# Fitting a nanobody to a DUF2004 protein

How does a binder grip a sheet where charged side chains lie among aromatic and aliphatic ones? Covering greasy surface pays, but stripping water from charges costs. That is the problem posed by this DUF2004 domain-containing protein from *Pseudoclavibacter chungangensis*.

Target: MGRAHRFHEGVPVTSLEHPYFVGVDAEPSDRVEVVWERYLELNGENLAVALWSRPGVAADTPTLDAFTRLLDDLGTIDERSREALRDALTADAAYLDHHVQGVDPRPATLDPDAREIDVDTFVAAMEPTGIDLRPGPDATAVIEYMIDPDEGDEAMTVTYTPAGDRLGVAWDR

Starting nanobody: QVQLVETGGGLVQPGGSLRLSCTASGFTFRYLYYTWYRQAPGKQRELVAVIPRISGEPNYTDSVRGRFTISRDNTKNMVYLQMNSLKPEDTAVYYCNVSVGDSWGQGTQVTVSS

Modelled complex:
Amino acid sequence: MGRAHRFHEGVPVTSLEHPYFVGVDAEPSDRVEVVWERYLELNGENLAVALWSRPGVAADTPTLDAFTRLLDDLGTIDERSREALRDALTADAAYLDHHVQGVDPRPATLDPDAREIDVDTFVAAMEPTGIDLRPGPDATAVIEYMIDPDEGDEAMTVTYTPAGDRLGVAWDR
Amino acid sequence: QVQLVETGGGLVQPGGSLRLSCTASGFTFRYLYYTWYRQAPGKQRELVAVIPRISGEPNYTDSVRGRFTISRDNTKNMVYLQMNSLKPEDTAVYYCNVSVGDSWGQGTQVTVSS
Repeated sequence: MGRAHRFHEGVPVTSLEHPYFVGVDAEPSDRVEVVWERYLELNGENLAVALWSRPGVAADTPTLDAFTRLLDDLGTIDERSREALRDALTADAAYLDHHVQGVDPRPATLDPDAREIDVDTFVAAMEPTGIDLRPGPDATAVIEYMIDPDEGDEAMTVTYTPAGDRLGVAWDR
Repeated sequence: QVQLVETGGGLVQPGGSLRLSCTASGFTFRYLYYTWYRQAPGKQRELVAVIPRISGEPNYTDSVRGRFTISRDNTKNMVYLQMNSLKPEDTAVYYCNVSVGDSWGQGTQVTVSS
């Protein structure tokens, strides 16, 4: 498990030799592609994690070390992310309103008979669906949360620096 | 186990078009992206296209950029590959897959020949 999907095959490249991000090249890619991926466990479930290349951007060891620390502490990051989602949905309930009132059938994660669903209940029902890691001087870790993870295509995202500082929460429409 | 079913292949002349379809089912894992691969006789399977499930732009291997388009319909668990301006070197069995998927369908044969 955890094979990287790459467009280029058969061209020799120098590995970065990172102990956690095994198989990542030292040279920058000229395209956007997944260069490392794994399932990690979060709350007893598997969560897909991918490291993306960016054109002209080399992956660097300090950034990969910082990502490793984030990934070693997924439970804490999940708790922080859910608090950020509660704050965001309290300030702007558009994503909640869309799924509670605006789609039919209502997502299976929600009580089909409840007339109202408060923000705390809604965020507790949201599920993390993946983590996208992007290296570089403006490197980010983006965690996707969905209320309808199996059938929907609408996610909220919580974005962090590699050091774990939260950059923002968005409805990624 | 993810179950992958590819359809839409066939025999076509150079310059022609085909649309491949893929259904992914059978797992509760959330996919980060969908892929198309191809494998020509005697060659290793190569990645052709990738599309994120939710947000982000698709990407392609250089030899198909501008000719092939990957797309998805998450409500049907479908992924597609529109192949235009087909060339003999596109002849291969085409396979779809999902992020971290470790099983393969039977694929669909595309043959581009005069």

All structures and outcomes here are computed, with no experiment to confirm them. Numbering is sequential along each chain. Each trial changes the parent, the best nanobody so far, and only improvements carry forward.

## 1. Pro52Lys

Problem: The starting nanobody has no reliable pose, so Pro52 in CDR2 has no assignable contacts. Would Pro52Lys give a firmer hold?

Solution: Yes, a far firmer one is predicted, and this becomes the parent. Lys52 lies against target Trp52 and forms salt bridges with target Asp132 and Glu144. Pairing with these acids probably anchors the loop.

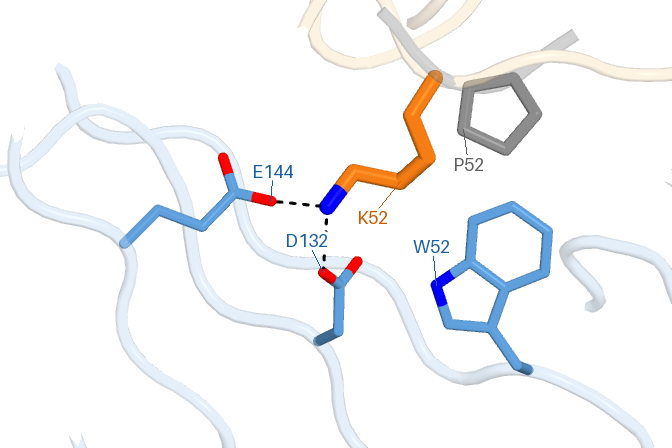
Pro52Lys, old side chain gray and new orange, with target Trp52, Asp132 and Glu144 in blue. The close-ups each come from a single predicted structure, whose polar contacts are dashed; some don't hold up in repeat predictions, and the text doesn't count them.

## 2. Tyr33Glu and Ile54Ser

Problem: In CDR1, Tyr33 touches target Val34 and hydrogen-bonds to Glu37. In CDR2, Ile54 covers target Met146, Asp153 and Ala155. Would Tyr33Glu with Ile54Ser hurt binding?

Solution: Yes, the pair is predicted to hurt badly. No dependable pose remains. Glutamate may repel target Glu37, and serine may leave Met146 uncovered.

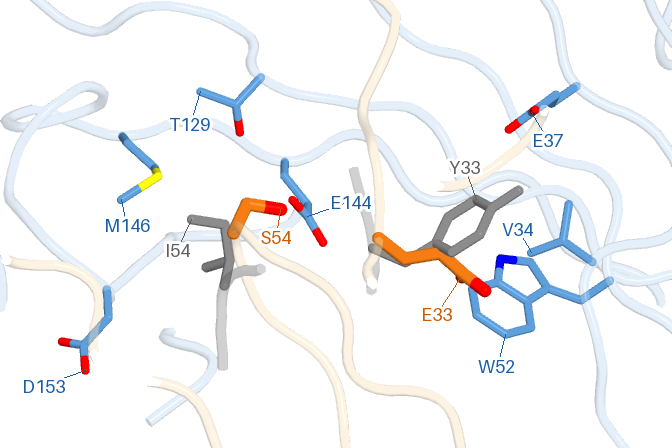
Tyr33Glu and Ile54Ser laid onto the parent's pose, near target Val34, Glu37 and Met146.

## 3. Tyr31Phe, Ser55Gly and Gly56Asn

Problem: Tyr31 in CDR1 grazes target Tyr39. In CDR2, Ser55 hydrogen-bonds to target Asp172's backbone, while Gly56 lacks a steady partner. Is binding better with Tyr31Phe, Ser55Gly and Gly56Asn?

Solution: Yes, predicted binding is better, and all three stay. None makes a firm contact, but binder Glu57 gains a salt bridge to target Arg134, perhaps because the loop resettles.

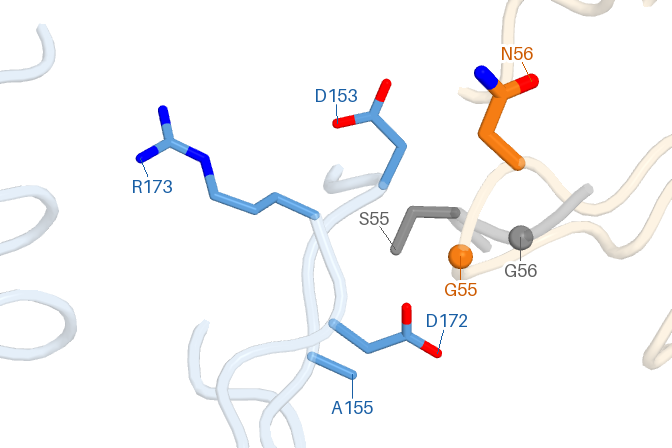
Ser55Gly and Gly56Asn with target Asp153, Asp172 and Arg173.

## 4. Ser99Gly and Val100Pro

Problem: In CDR3, Ser99 brushes target Glu37, and Val100 meets target Arg3, Val34 and Glu37. Does Ser99Gly with Val100Pro make a better binder than the parent?

Solution: Yes, a far better one by prediction, and both are kept. Pro100 nestles against target Glu37, Tyr39 and Ala48, with a backbone hydrogen bond to Tyr39. Binder Arg30, Arg53 and Gly101 gain hydrogen bonds too. Flexible glycine beside rigid proline may shape the loop to fit the sheet.

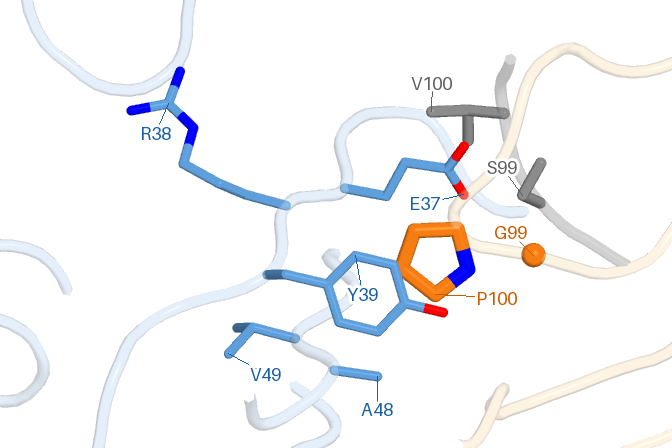
Ser99Gly and Val100Pro near target Glu37, Tyr39 and Ala48, with the old binder laid onto the new pose.

## 5. Phe31Ser, Gly55Thr and Pro100Ala

Problem: Binder Phe31 skims target Tyr39, Gly55 skims target Asp172, and Pro100 sits against target Glu37, Tyr39 and Ala48. Should Phe31Ser, Gly55Thr and Pro100Ala together keep, gain or lose binding?

Solution: They are expected to lose a great deal. Thr55 reaches target Asp172, but Ala100 retains only target Glu37 as a partner, and binder Arg30 and Gly101 lose backbone hydrogen bonds. Removing proline plausibly contributes.

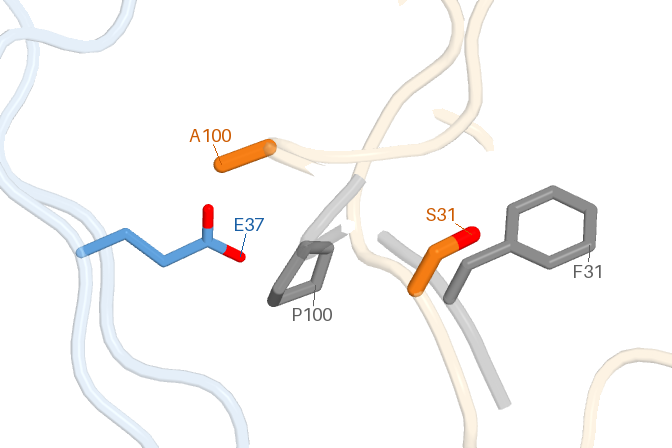
Pro100Ala and Phe31Ser with target Glu37, the old binder laid onto the new pose.

## 6. Arg53Val and Asn59Ile

Problem: In CDR2, Arg53 hydrogen-bonds to target Pro149's backbone, and Asn59 rests on target Val32. Would Arg53Val with Asn59Ile hold on more firmly?

Solution: No, the modelled hold is far weaker. Ile59 adds contact with target Trp52, but Val53 loses the hydrogen bond, and binder Leu32 and Leu47 lose packing. These losses apparently outweigh even a new salt bridge from binder Arg72 to target Asp153.

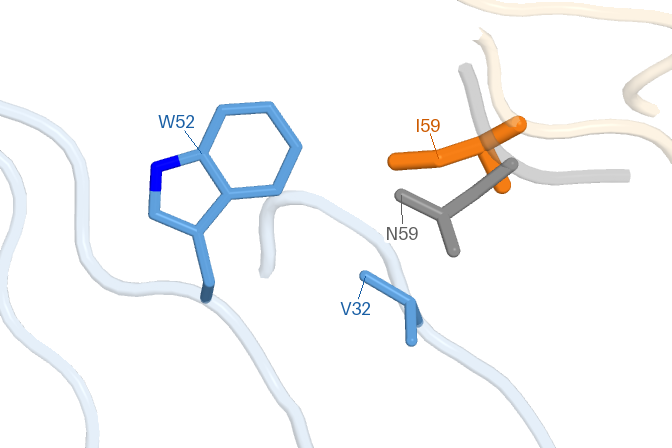
Asn59Ile with target Val32 and Trp52.

## 7. Gly99Arg and Pro100Ala

Problem: Binder Gly99 only grazes target Glu37, beside the well-seated Pro100. Would Gly99Arg with Pro100Ala hurt how the binder sticks?

Solution: Yes, it is predicted to hurt. Arg99 makes only glancing contacts, while Ala100 trades target Tyr39 and Ala48 for Arg3 and a backbone hydrogen bond to Glu37. CDR3 seems to slip from its seat.

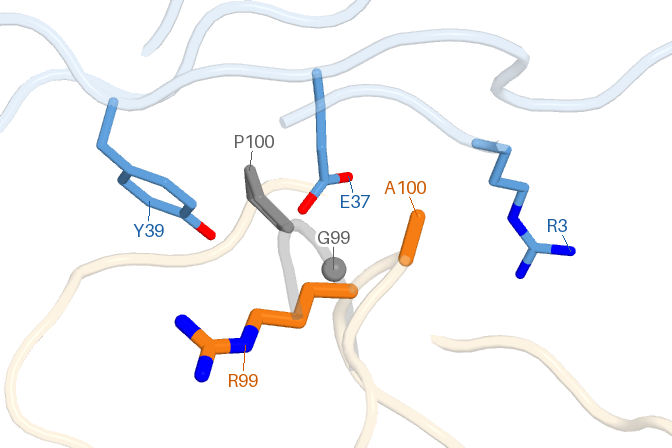
Gly99Arg and Pro100Ala near target Arg3, Glu37 and Tyr39, with the old binder laid onto the new pose.

## 8. Val50Lys

Problem: Val50 in CDR2 leans on target Trp52. Does the nanobody bind better with Val50Lys?

Solution: No, computed binding is far worse. Lys50 still touches the tryptophan, but the pose shifts, and binder Phe29 and Leu47 lose contacts. A long, charged side chain probably fits poorly where compact valine sat.

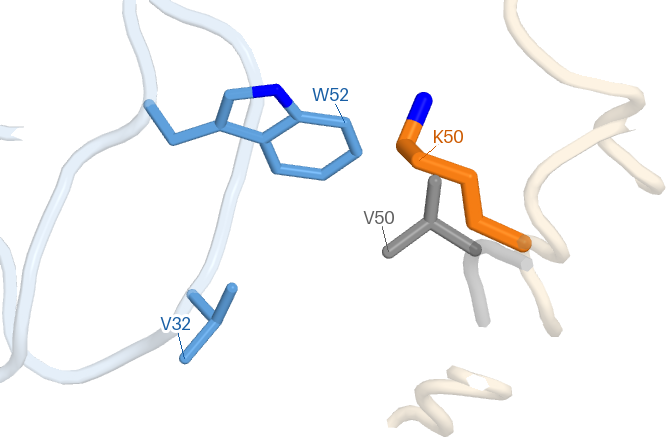
Val50Lys with target Val32 and Trp52.

## 9. Arg53Ser

Problem: Binder Arg53 donates a hydrogen bond to target Pro149's backbone. Is the Arg53Ser version a better binder?

Solution: No, it is predicted to be poorer. Ser53 finds no lasting partner, presumably being too short. Binder Arg30 takes over that bond but gives up its own to target Tyr39, along with salt bridges to Glu127 and Asp150.

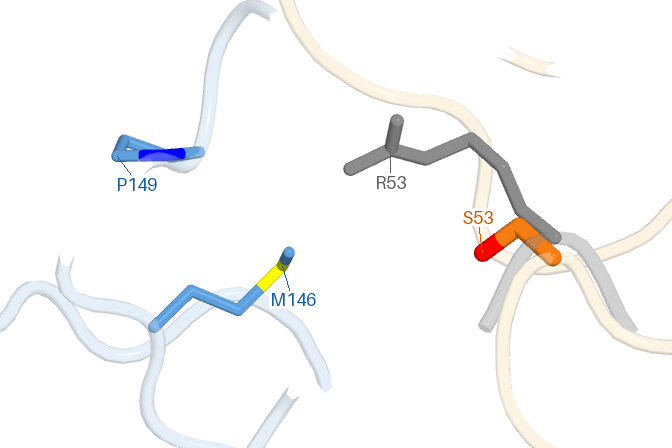
Arg53Ser with target Met146 and Pro149.

## 10. Leu32Pro and Asn59His

Problem: Leu32 in CDR1 covers target Ala48, Ala50 and Gly130, while Asn59 touches target Val32. Should Leu32Pro with Asn59His keep, gain or lose binding?

Solution: A large loss is expected. His59 still meets target Val32, but Pro32 reaches only target Ala48, and backbone hydrogen bonds vanish elsewhere. Such small target residues likely leave a hollow that leucine fills better.

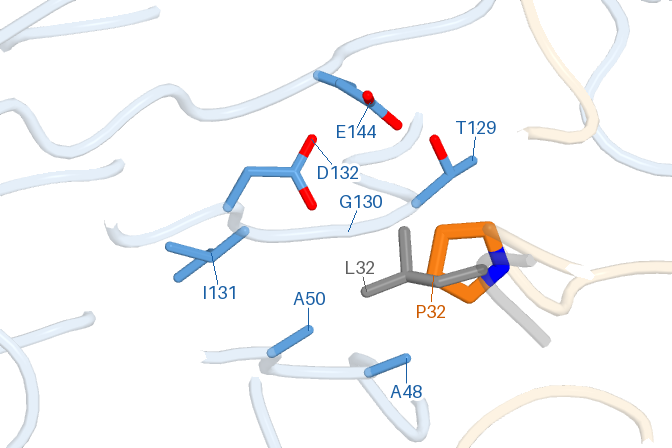
Leu32Pro with target Ala48, Ala50 and Gly130.

## 11. Leu32Tyr and Gly101Lys

Problem: Binder Leu32 occupies that same patch, and Gly101 in CDR3 makes a backbone hydrogen bond to target Glu37. Would Leu32Tyr with Gly101Lys tighten the grip?

Solution: No, the predicted grip is far weaker. With no trustworthy pose, contacts cannot say why, though either larger side chain might crowd the interface.

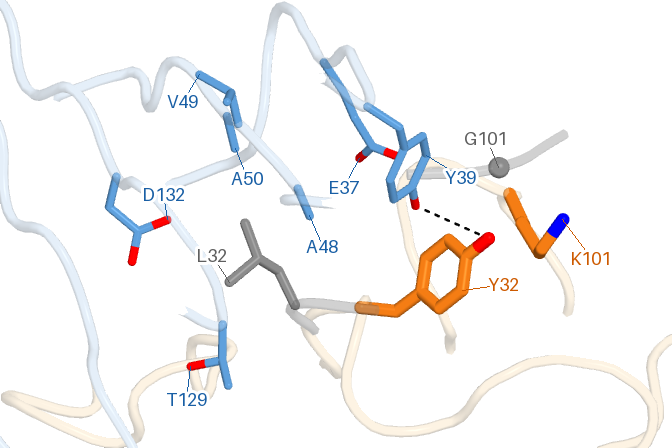
Leu32Tyr and Gly101Lys with target Glu37, Ala48 and Ala50.

## 12. Pro100Ala

Problem: Binder Pro100 contacts target Glu37, Tyr39 and Ala48. Would Pro100Ala hurt on its own?

Solution: Yes, it is predicted to hurt. Ala100 engages only target Glu37, and binder Gly101 loses its hydrogen bond. This isolates proline's contribution, probably both packing and backbone restraint. The steeper fall in trial 5 suggests that its other changes add harm.

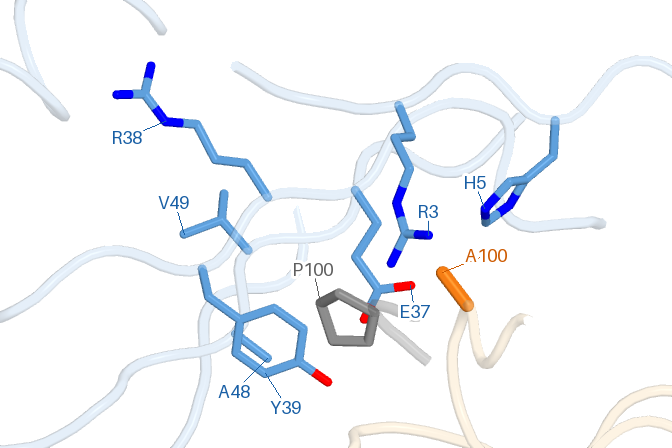
Pro100Ala with target Glu37, Tyr39 and Ala48.

## 13. Phe29Met and Gly101Asn

Problem: Phe29 in CDR1 lies on target Tyr39 and Asn46, while Gly101 bonds to target Glu37. Is binding better with Phe29Met and Gly101Asn?

Solution: No, it is computed to be about the same, so the parent stays. Met29 keeps both partners, and Asn101's backbone bonds to target Arg3 instead. Methionine seems a fair substitute for the ring.

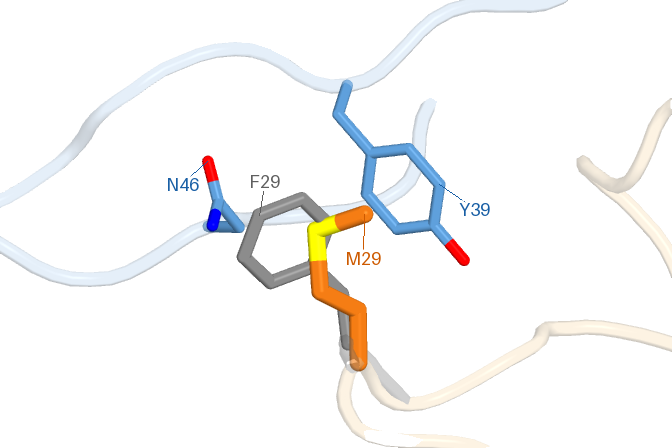
Phe29Met with target Tyr39 and Asn46.

## 14. Arg30Trp, Ile54Gln and Pro100Leu

Problem: Arg30 in CDR1 pairs with target Glu127 and Asp150, Ile54 covers target Met146, Asp153 and Ala155, and Pro100 bonds to target Tyr39. Do Arg30Trp, Ile54Gln and Pro100Leu improve on the parent?

Solution: No, the prediction is a far poorer binder. Trp30 lies across target Thr129, Met146 and Pro149 but forms no salt bridges. Gln54 touches target Glu144 and Met146, and Leu100 only target Glu37. Lost charge pairing and disturbed packing may share the blame.

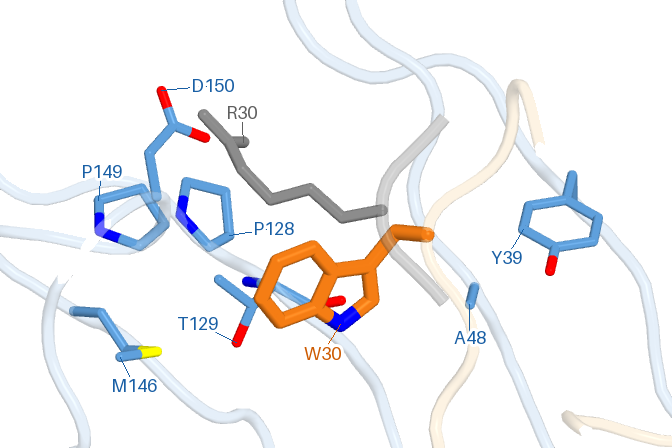
Arg30Trp with target Thr129, Met146, Pro149 and Asp150.

## 15. Tyr33Asp and Pro100Leu

Problem: Binder Tyr33 touches target Val34 and Trp52 and hydrogen-bonds to Glu37, which binder Pro100 also contacts. Should Tyr33Asp with Pro100Leu keep, gain or lose binding?

Solution: A heavy loss is expected, and no convincing pose survives. As in trial 2, an acid near target Glu37 may be repelled, though neither trial tests that change alone.

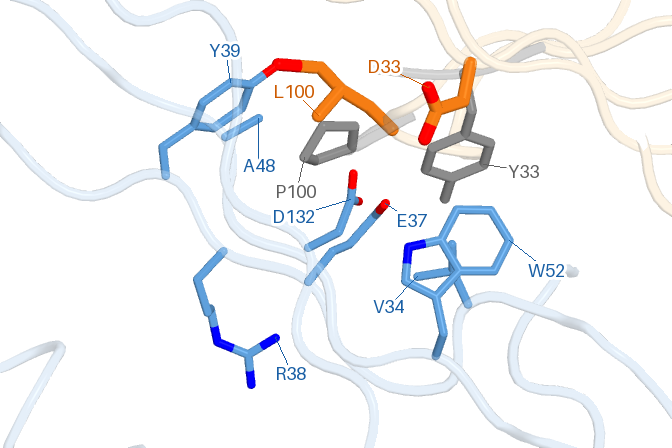
Tyr33Asp and Pro100Leu with target Val34, Glu37, Tyr39 and Trp52.

## What the target wants

The best design combines trials 1, 3 and 4: Tyr31Phe, Pro52Lys, Ser55Gly, Gly56Asn, Ser99Gly and Val100Pro. It is predicted to bind far better than the start.

Final nanobody: QVQLVETGGGLVQPGGSLRLSCTASGFTFRFLYYTWYRQAPGKQRELVAVIKRIGNEPNYTDSVRGRFTISRDNTKNMVYLQMNSLKPEDTAVYYCNVGPGDSWGQGTQVTVSS

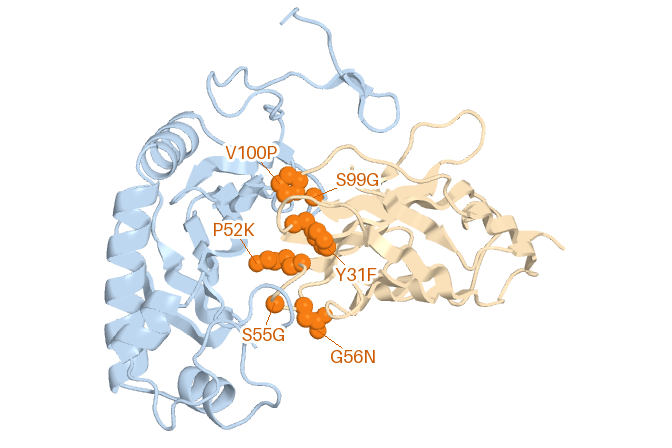
The final complex, target pale blue and binder pale orange, with side chains that differ from the start as orange spheres.

The predictions favor long, basic side chains in particular places: Lys52 at target Asp132 and Glu144, Arg53 at target Pro149's backbone, and probably Arg30 at target Glu127 and Asp150. They also favor Pro100 against target Tyr39 and Ala48, and compact Val50 on target Trp52.

Combined changes suggest keeping aliphatic Leu32 and Ile54 and aromatic, hydrogen-bonding Tyr33 in the binder, while position 29 appears to accept methionine. The predictions argue against lysine at 50, shortening Arg53 or replacing Pro100, and, less certainly, against acids at 33 and proline or tyrosine at 32.